Engineer: The target is the cobalamin biosynthesis protein CbiX from Fusobacteriia, possibly a single domain of it.

Target sequence: MRGILVVGHGSKVLEVNKNFKELIEVLRQKTGRDVRGANLTLAVPMLKDVIQSMYAEGFREITVIPYFLSNGSHVTEHIPKILKEMESNLKNLSFLLESSLLLNSLVIKAIEEKINNN

Starting minibinder: NKEIEALEAKADAIEARLEDFEEKTQARVDALKAAGSPDAKPLKDYLFDVEDKLYGILAKIYQRIEELEEAQ

Computed backbone of the complex, before any changes:
Amino acid sequence: MRGILVVGHGSKVLEVNKNFKELIEVLRQKTGRDVRGANLTLAVPMLKDVIQSMYAEGFREITVIPYFLSNGSHVTEHIPKILKEMESNLKNLSFLLESSLLLNSLVIKAIEEKINNN
Amino acid sequence: NKEIEALEAKADAIEARLEDFEEKTQARVDALKAAGSPDAKPLKDYLFDVEDKLYGILAKIYQRIEELEEAQ
Repeated sequence: MRGILVVGHGSKVLEVNKNFKELIEVLRQKTGRDVRGANLTLAVPMLKDVIQSMYAEGFREITVIPYFLSNGSHVTEHIPKILKEMESNLKNLSFLLESSLLLNSLVIKAIEEKINNN
Repeated sequence: NKEIEALEAKADAIEARLEDFEEKTQARVDALKAAGSPDAKPLKDYLFDVEDKLYGILAKIYQRIEELEEAQ
């Protein structure tokens, strides 16, 4: 069973976390897929906990999508380290780590539209 | 609410200690990288391990605060 896991930074600011939960629900509605969300920091549910829950449900291949606009150490080092550890600890588990939203063409287009309207 | 205030104080203390640890440890990681030392990577991995542990604790504290505020 192949899963979809969107990973956000997490925040102590509750509104930020609520907005992230809303994003996950919007993605579920628009795609019809069982999209899961996890936080890397500061908010439940945490990335490792969500992966472990998905594994217990029978997921063995998980596509991980970083909801980040930049390639800081969280995207380039932290998330990969966690995924590697989980693969080592859970039998037959594998991940496909997608790129972040850095220079994503649709993000650039959205910003371009705002520039063109000002 | 005294329970919310106690949890906020606990979170603030953990955050302060984590921020200090992050700053000092990241500076050491950067120095090791600049020296070409193989020790930079295991030290950065250690920093992530500590962060993961303390972020988990903080996440639970913030979750509890949210529950108490919603119960008001």

Analyst: Every structure and outcome here is a prediction, with no affinity measurement behind it.

Engineer: What happens with p.Phe48Tyr, p.Asp49Trp, p.Glu51Ala and p.Ala59Ile, all in the binder's second helix? Phe48 rests against the target's Glu77, His78 and Lys81, and Asp49 pairs with Lys81 near Glu85. Glu51 grazes target His78, while Ala59 meets target Leu42, Ala43 and Met46.

Analyst: Predicted affinity decreases sharply, and no reliable binding pose emerges. Bulkier side chains may crowd the interface, and tryptophan cannot keep the salt bridge, but the four effects cannot be separated.

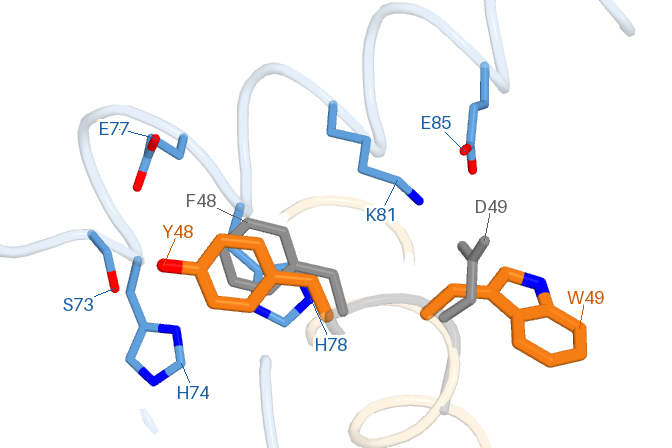
p.Phe48Tyr and p.Asp49Trp are overlaid on the earlier pose near target Glu77, His78 and Lys81, with old side chains gray, new ones orange and target residues blue. Only one of the repeated predictions is pictured each time, with dashes for its possible hydrogen bonds; the discussion ignores those that don't recur across predictions.

Engineer: And p.Ala59Leu alone, replacing the methyl group that sits against target Leu42, Ala43 and Met46?

Analyst: It is predicted to be strongly deleterious, with no dependable pose. The helix probably lies so close to this target loop that leucine has no room, however well its hydrophobic character matches.

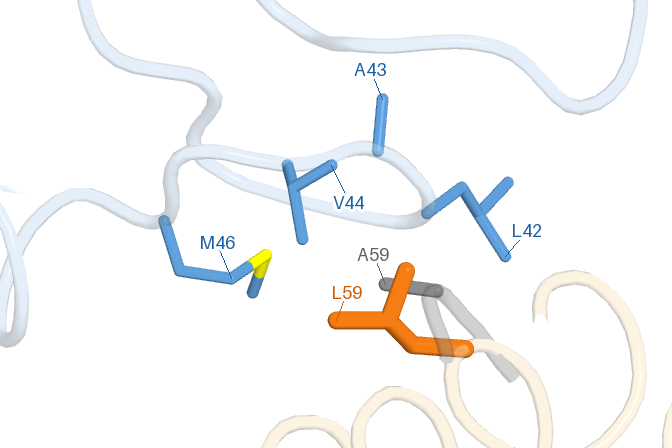
p.Ala59Leu is shown with target Leu42, Ala43, Val44 and Met46.

Engineer: What about p.Phe48Ser, at the ring lying on the target's Glu77, His78 and Lys81?

Analyst: That design comes out far behind in the prediction and has no trustworthy pose. Phenylalanine can cover histidine and the carbon portions of charged side chains, a surface that small, polar serine presumably leaves bare.

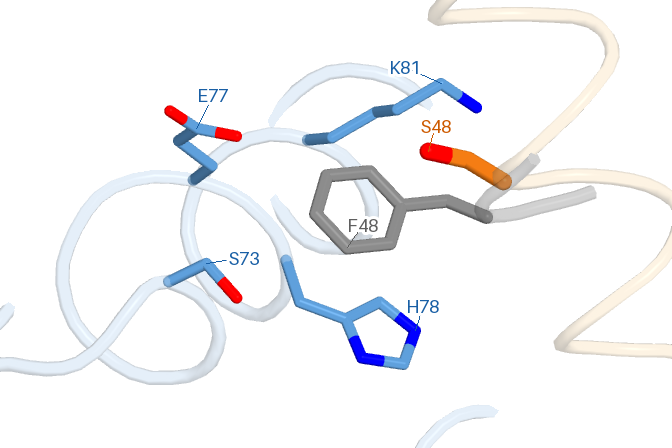
p.Phe48Ser is shown with target Glu77, His78 and Lys81.

Engineer: How do p.Lys33Glu and p.Gln63His fare? Lys33, in the first helix, only brushes target Glu77, and Gln63, in the second, leans on target Val44.

Analyst: Predicted affinity decreases. His63 keeps the Val44 contact, but Glu33 puts a negative charge beside Glu77. Repulsion is a plausible cause, even though the binder's Lys44 now pairs with that glutamate.

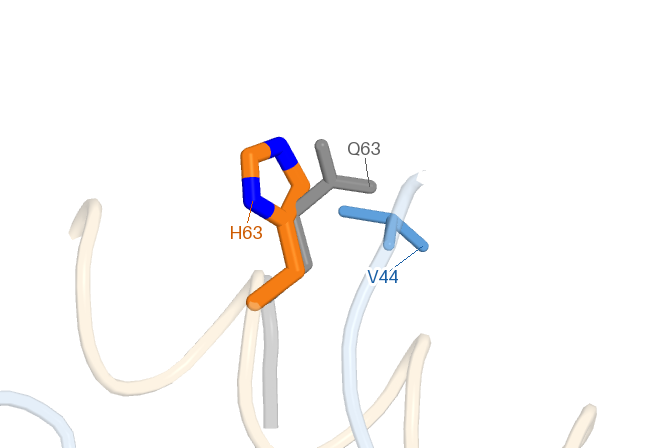
p.Gln63His is shown with target Val44.

Engineer: Take p.Lys2Ala, p.Glu15Leu, p.Leu58Ile and p.Glu69Arg. Lys2 has no steady partner, Glu15 forms a salt bridge with target Lys12, Leu58 touches target Leu42, and Glu69 skims target Leu14.

Analyst: The combination is predicted to be deleterious. Leu15 and Ile58 both meet Leu42, while positions 2 and 69 remain peripheral. Elsewhere, the binder's Lys44 and Asp45 gain salt bridges to target Glu77 and Lys81, but its Asp49 loses Lys81 and its Asp52 loses a hydrogen bond to target His78. That reshuffling may be costly, though no single substitution can be blamed.

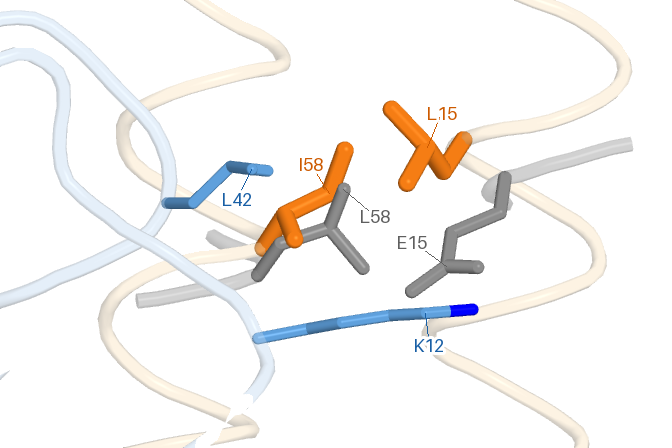
p.Glu15Leu and p.Leu58Ile are shown with target Lys12 and Leu42.

Engineer: What does p.Glu15Asp do? It shortens the acid that pairs with target Lys12.

Analyst: It is predicted to be neutral, so the starting design remains the incumbent. Asp15 makes no lasting target contact, which suggests that this particular salt bridge contributes little.

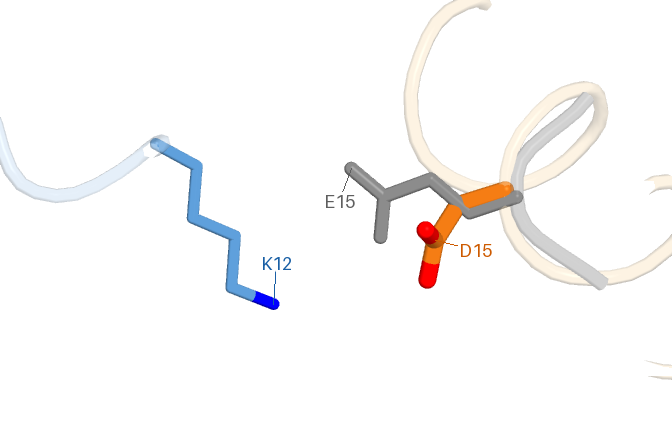
p.Glu15Asp is shown with target Lys12.

Engineer: And p.Gly56Pro, within the second helix, where glycine hardly reaches target Met46?

Analyst: Predicted affinity increases, and this becomes the incumbent. Pro56 settles against Met46, while the binder's Asp52 ends up near the like charge of target Glu85. Proline often disrupts helices, but here its compact ring probably supplies nonpolar contact that glycine cannot.

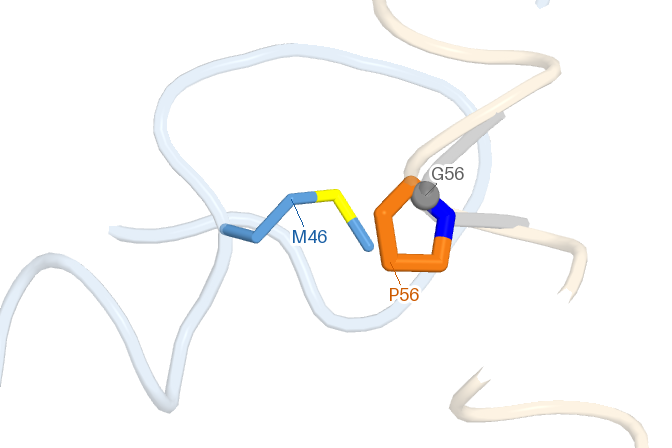
p.Gly56Pro is shown with target Met46.

Engineer: On that background, what about p.Asp45Glu and p.Asp52Glu? Asp45 lies against target Lys81. Asp52 pairs with target Lys48 and hydrogen-bonds to His78, close to Glu85.

Analyst: The pair comes out behind in the prediction. Glu45 still touches Lys81, and Glu52 keeps the old interactions while adding a salt bridge to Lys81 and packing against target His78 and Ile82. These richer contacts do not explain the loss.

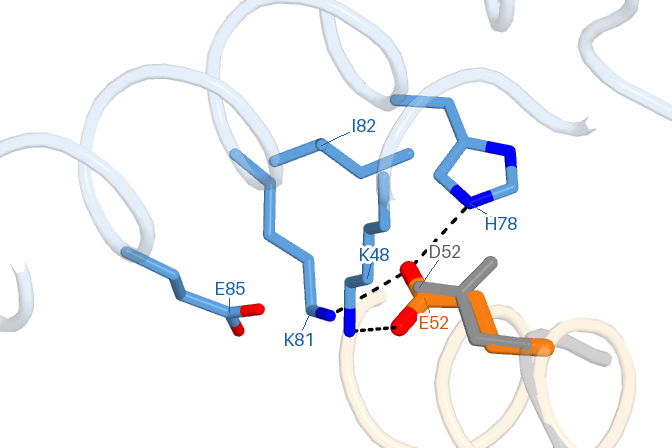
p.Asp52Glu is shown with target Lys48, His78, Lys81, Ile82 and Glu85.

Engineer: Consider p.Phe48Tyr, p.Tyr55Met, p.Pro56Asp and p.Glu66Asp. On the target, Phe48 covers Glu77, His78 and Lys81, Tyr55 covers Thr41 and Leu42, Pro56 meets Met46, and Glu66 meets Leu14.

Analyst: Predicted affinity decreases greatly. Tyr48 adds a hydrogen bond to Glu77, and Met55 and Asp66 keep their partners, but Asp56 scarcely reaches Met46. Trading proline's nonpolar contact for a charge may hurt, although the other substitutions could share the blame.

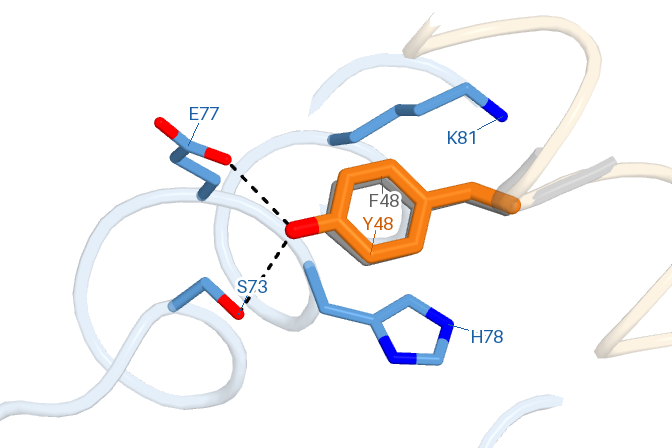
p.Phe48Tyr is shown with target Glu77, His78 and Lys81.

Engineer: What if p.Glu15Leu and p.Gln63His come together? The old residues pair with target Lys12 and lean on target Val44, respectively.

Analyst: This design comes out ahead in the prediction and is the new incumbent. Leu15 reaches target Leu42, His63 stays on Val44, and the binder's Asp12 takes over the salt bridge to target Lys12. Gaining nonpolar contact while keeping that lysine paired may help. Both substitutions also appear in earlier designs that fall behind, so context seems to matter, and neither earns sole credit.

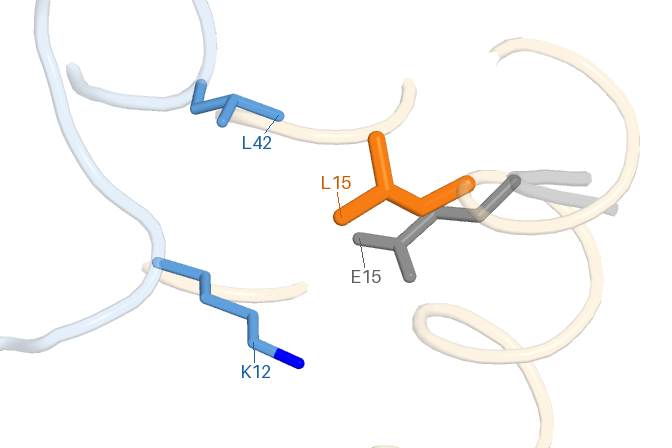
p.Glu15Leu is shown with target Lys12 and Leu42.

Engineer: How about p.Lys10Glu, p.Lys33Arg, p.Leu54Ile and p.Glu69Ile? Lys10 and Leu54 have no regular target contact, while Lys33 and Glu69 just graze target Glu77 and Leu14, respectively.

Analyst: The set is predicted to be beneficial, and all four carry forward. Arg33 forms a salt bridge with Glu77, perhaps through arginine's longer reach. Glu10, Ile54 and Ile69 add no contacts, and the binder's Leu15 slips off target Leu42. The new charge pair is the likeliest explanation, but it is not isolated.

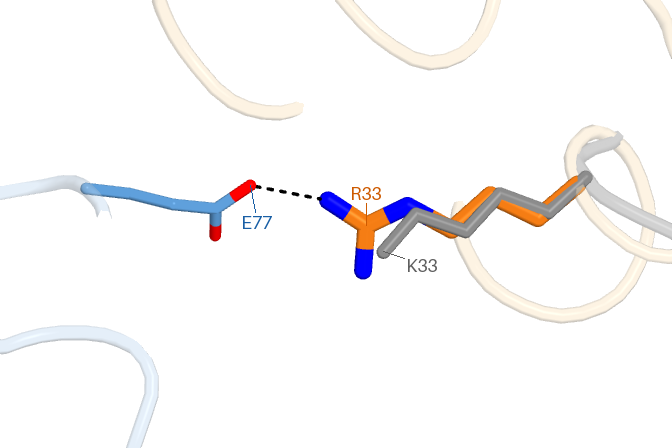
p.Lys33Arg is shown with target Glu77.

Engineer: What follows from p.Leu58Phe, at the second-helix leucine touching target Leu42?

Analyst: Predicted affinity decreases. Phe58 reaches target Lys12 as well as Leu42, and the binder's Leu15 returns to Leu42, but its Ala59 loses that contact. The larger ring may disturb the close fit against the loop.

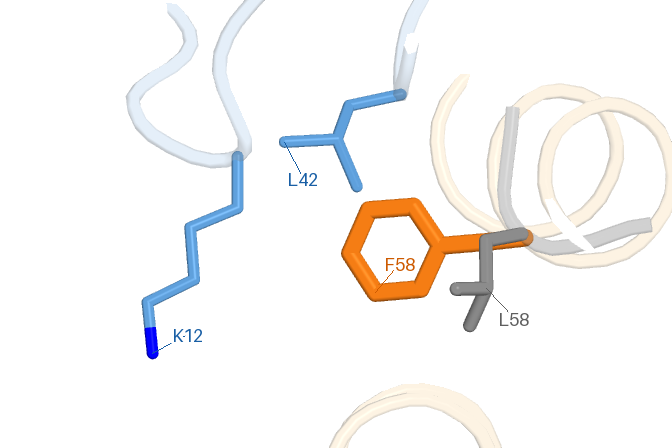
p.Leu58Phe is shown with target Lys12 and Leu42.

Engineer: And p.Arg33Asp with p.Lys44Tyr? Arg33 pairs with target Glu77, while the binder's Lys44 lightly touches target Ser73 and Glu77.

Analyst: They come out behind the incumbent in the prediction. Tyr44 lies against Ser73 and Glu77, but Asp33 has no steady partner. Removing two positive charges near the glutamate probably costs more than the ring returns.

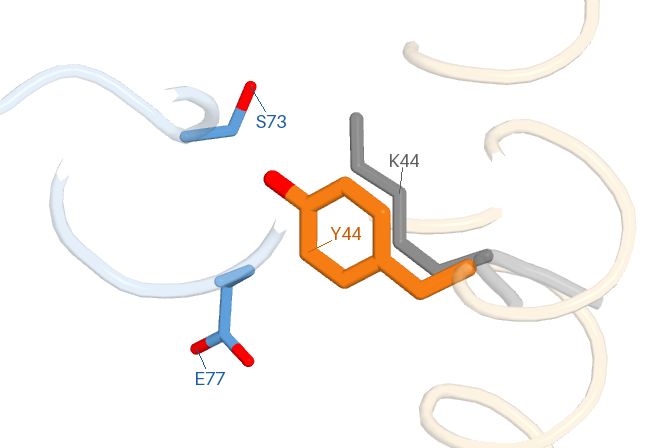
p.Lys44Tyr is shown with target Ser73 and Glu77.

Engineer: What of p.Asp45Tyr and p.Tyr55Ile? Asp45 rests on target Lys81, and Tyr55 on target Thr41 and Leu42.

Analyst: The prediction puts this design far behind. Both new residues keep the same partners, so contacts alone give no explanation. Losing an acid beside Lys81 could matter, as could replacing a flat ring with a branched side chain.

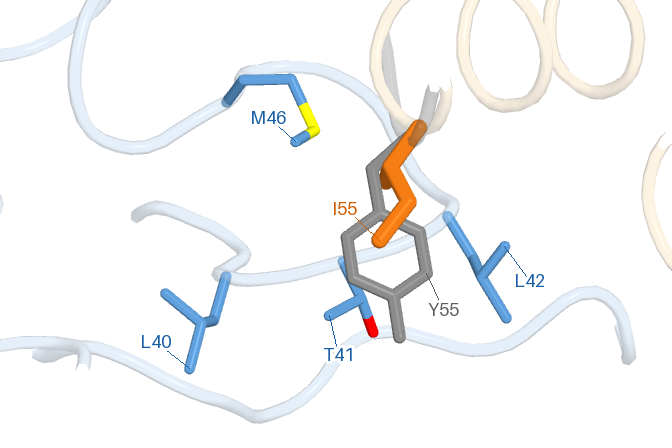
p.Tyr55Ile is shown with target Leu40, Thr41, Leu42 and Met46.

Engineer: How does p.Tyr55Ser do with p.Tyr62Trp? Tyr55 covers target Thr41 and Leu42, and Tyr62 lies along target Lys12.

Analyst: Together they are predicted to be deleterious. Ser55 hydrogen-bonds to the Leu42 backbone, and Trp62 touches both Lys12 and Leu42, but the binder's Ala59 loses target Met46. The additions may not make up for the lost packing.

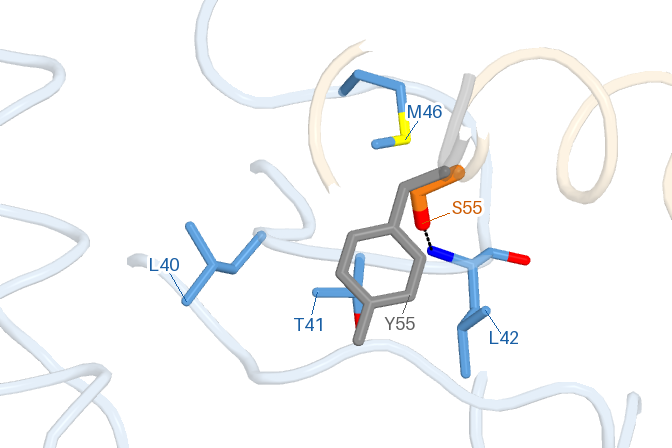
p.Tyr55Ser is shown with target Leu40, Thr41, Leu42 and Met46.

Engineer: What happens with p.Arg33Phe, p.Phe48Arg, p.Ala59Pro and p.Glu70Ser? Arg33 and Glu70 pair with target Glu77 and Lys18, respectively. Phe48 covers target Glu77, His78 and Lys81, and Ala59 fits against target Leu42, Ala43 and Met46.

Analyst: Predicted affinity decreases steeply, and no credible pose remains. The design removes the residues behind two salt bridges and alters both positions where lone substitutions already cause large predicted losses, so several causes are plausible.

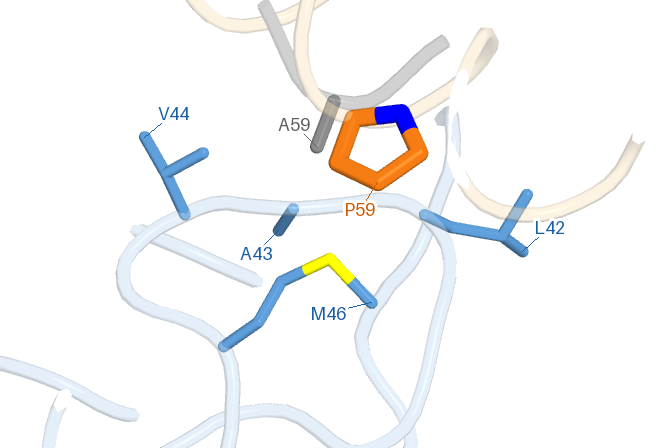
p.Ala59Pro is shown with target Leu42, Ala43, Val44 and Met46.

Engineer: Which design is best overall?

Analyst: The incumbent, carrying p.Lys10Glu, p.Glu15Leu, p.Lys33Arg, p.Leu54Ile, p.Gly56Pro, p.Gln63His and p.Glu69Ile. It comes out far ahead of the start in the prediction, with a confidently modelled interface.

Final sequence: NKEIEALEAEADAILARLEDFEEKTQARVDALRAAGSPDAKPLKDYLFDVEDKIYPILAKIYHRIEELIEAQ

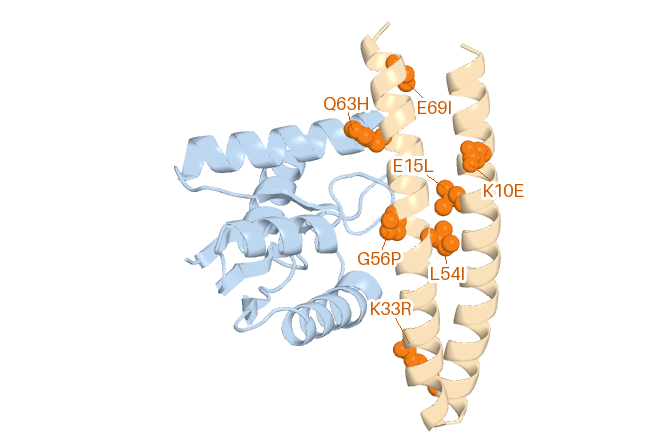
The final complex shows the target in pale blue and the binder in pale orange, with side chains that differ from the start as orange spheres.

Engineer: So what does this target want from a binder?

Analyst: The predictions favor a second helix that fits closely against two patches. One is the target helix bearing Glu77, His78 and Lys81, covered by the binder's Phe48. The other is the target loop from Thr41 to Met46, which suits a small alanine at binder position 59, proline at 56 and leucine at 58. Single substitutions support those four choices. Tyr55 also seems worth keeping, though it only ever changes alongside other residues.

Around these, the favored design matches charges. Its Arg33 pairs with target Glu77, and its Asp12, Asp49, Asp52, Glu66 and Glu70 pair with target Lys12, Lys81, Lys48, Lys21 and Lys18, respectively. Binder position 15 need not supply a salt bridge.

The predictions argue against added bulk at binder positions 58 and 59, a small polar residue at 48 and, less certainly, acids at 33 or 56 and longer acids at 45 and 52. Extra contacts alone do not guarantee higher predicted affinity.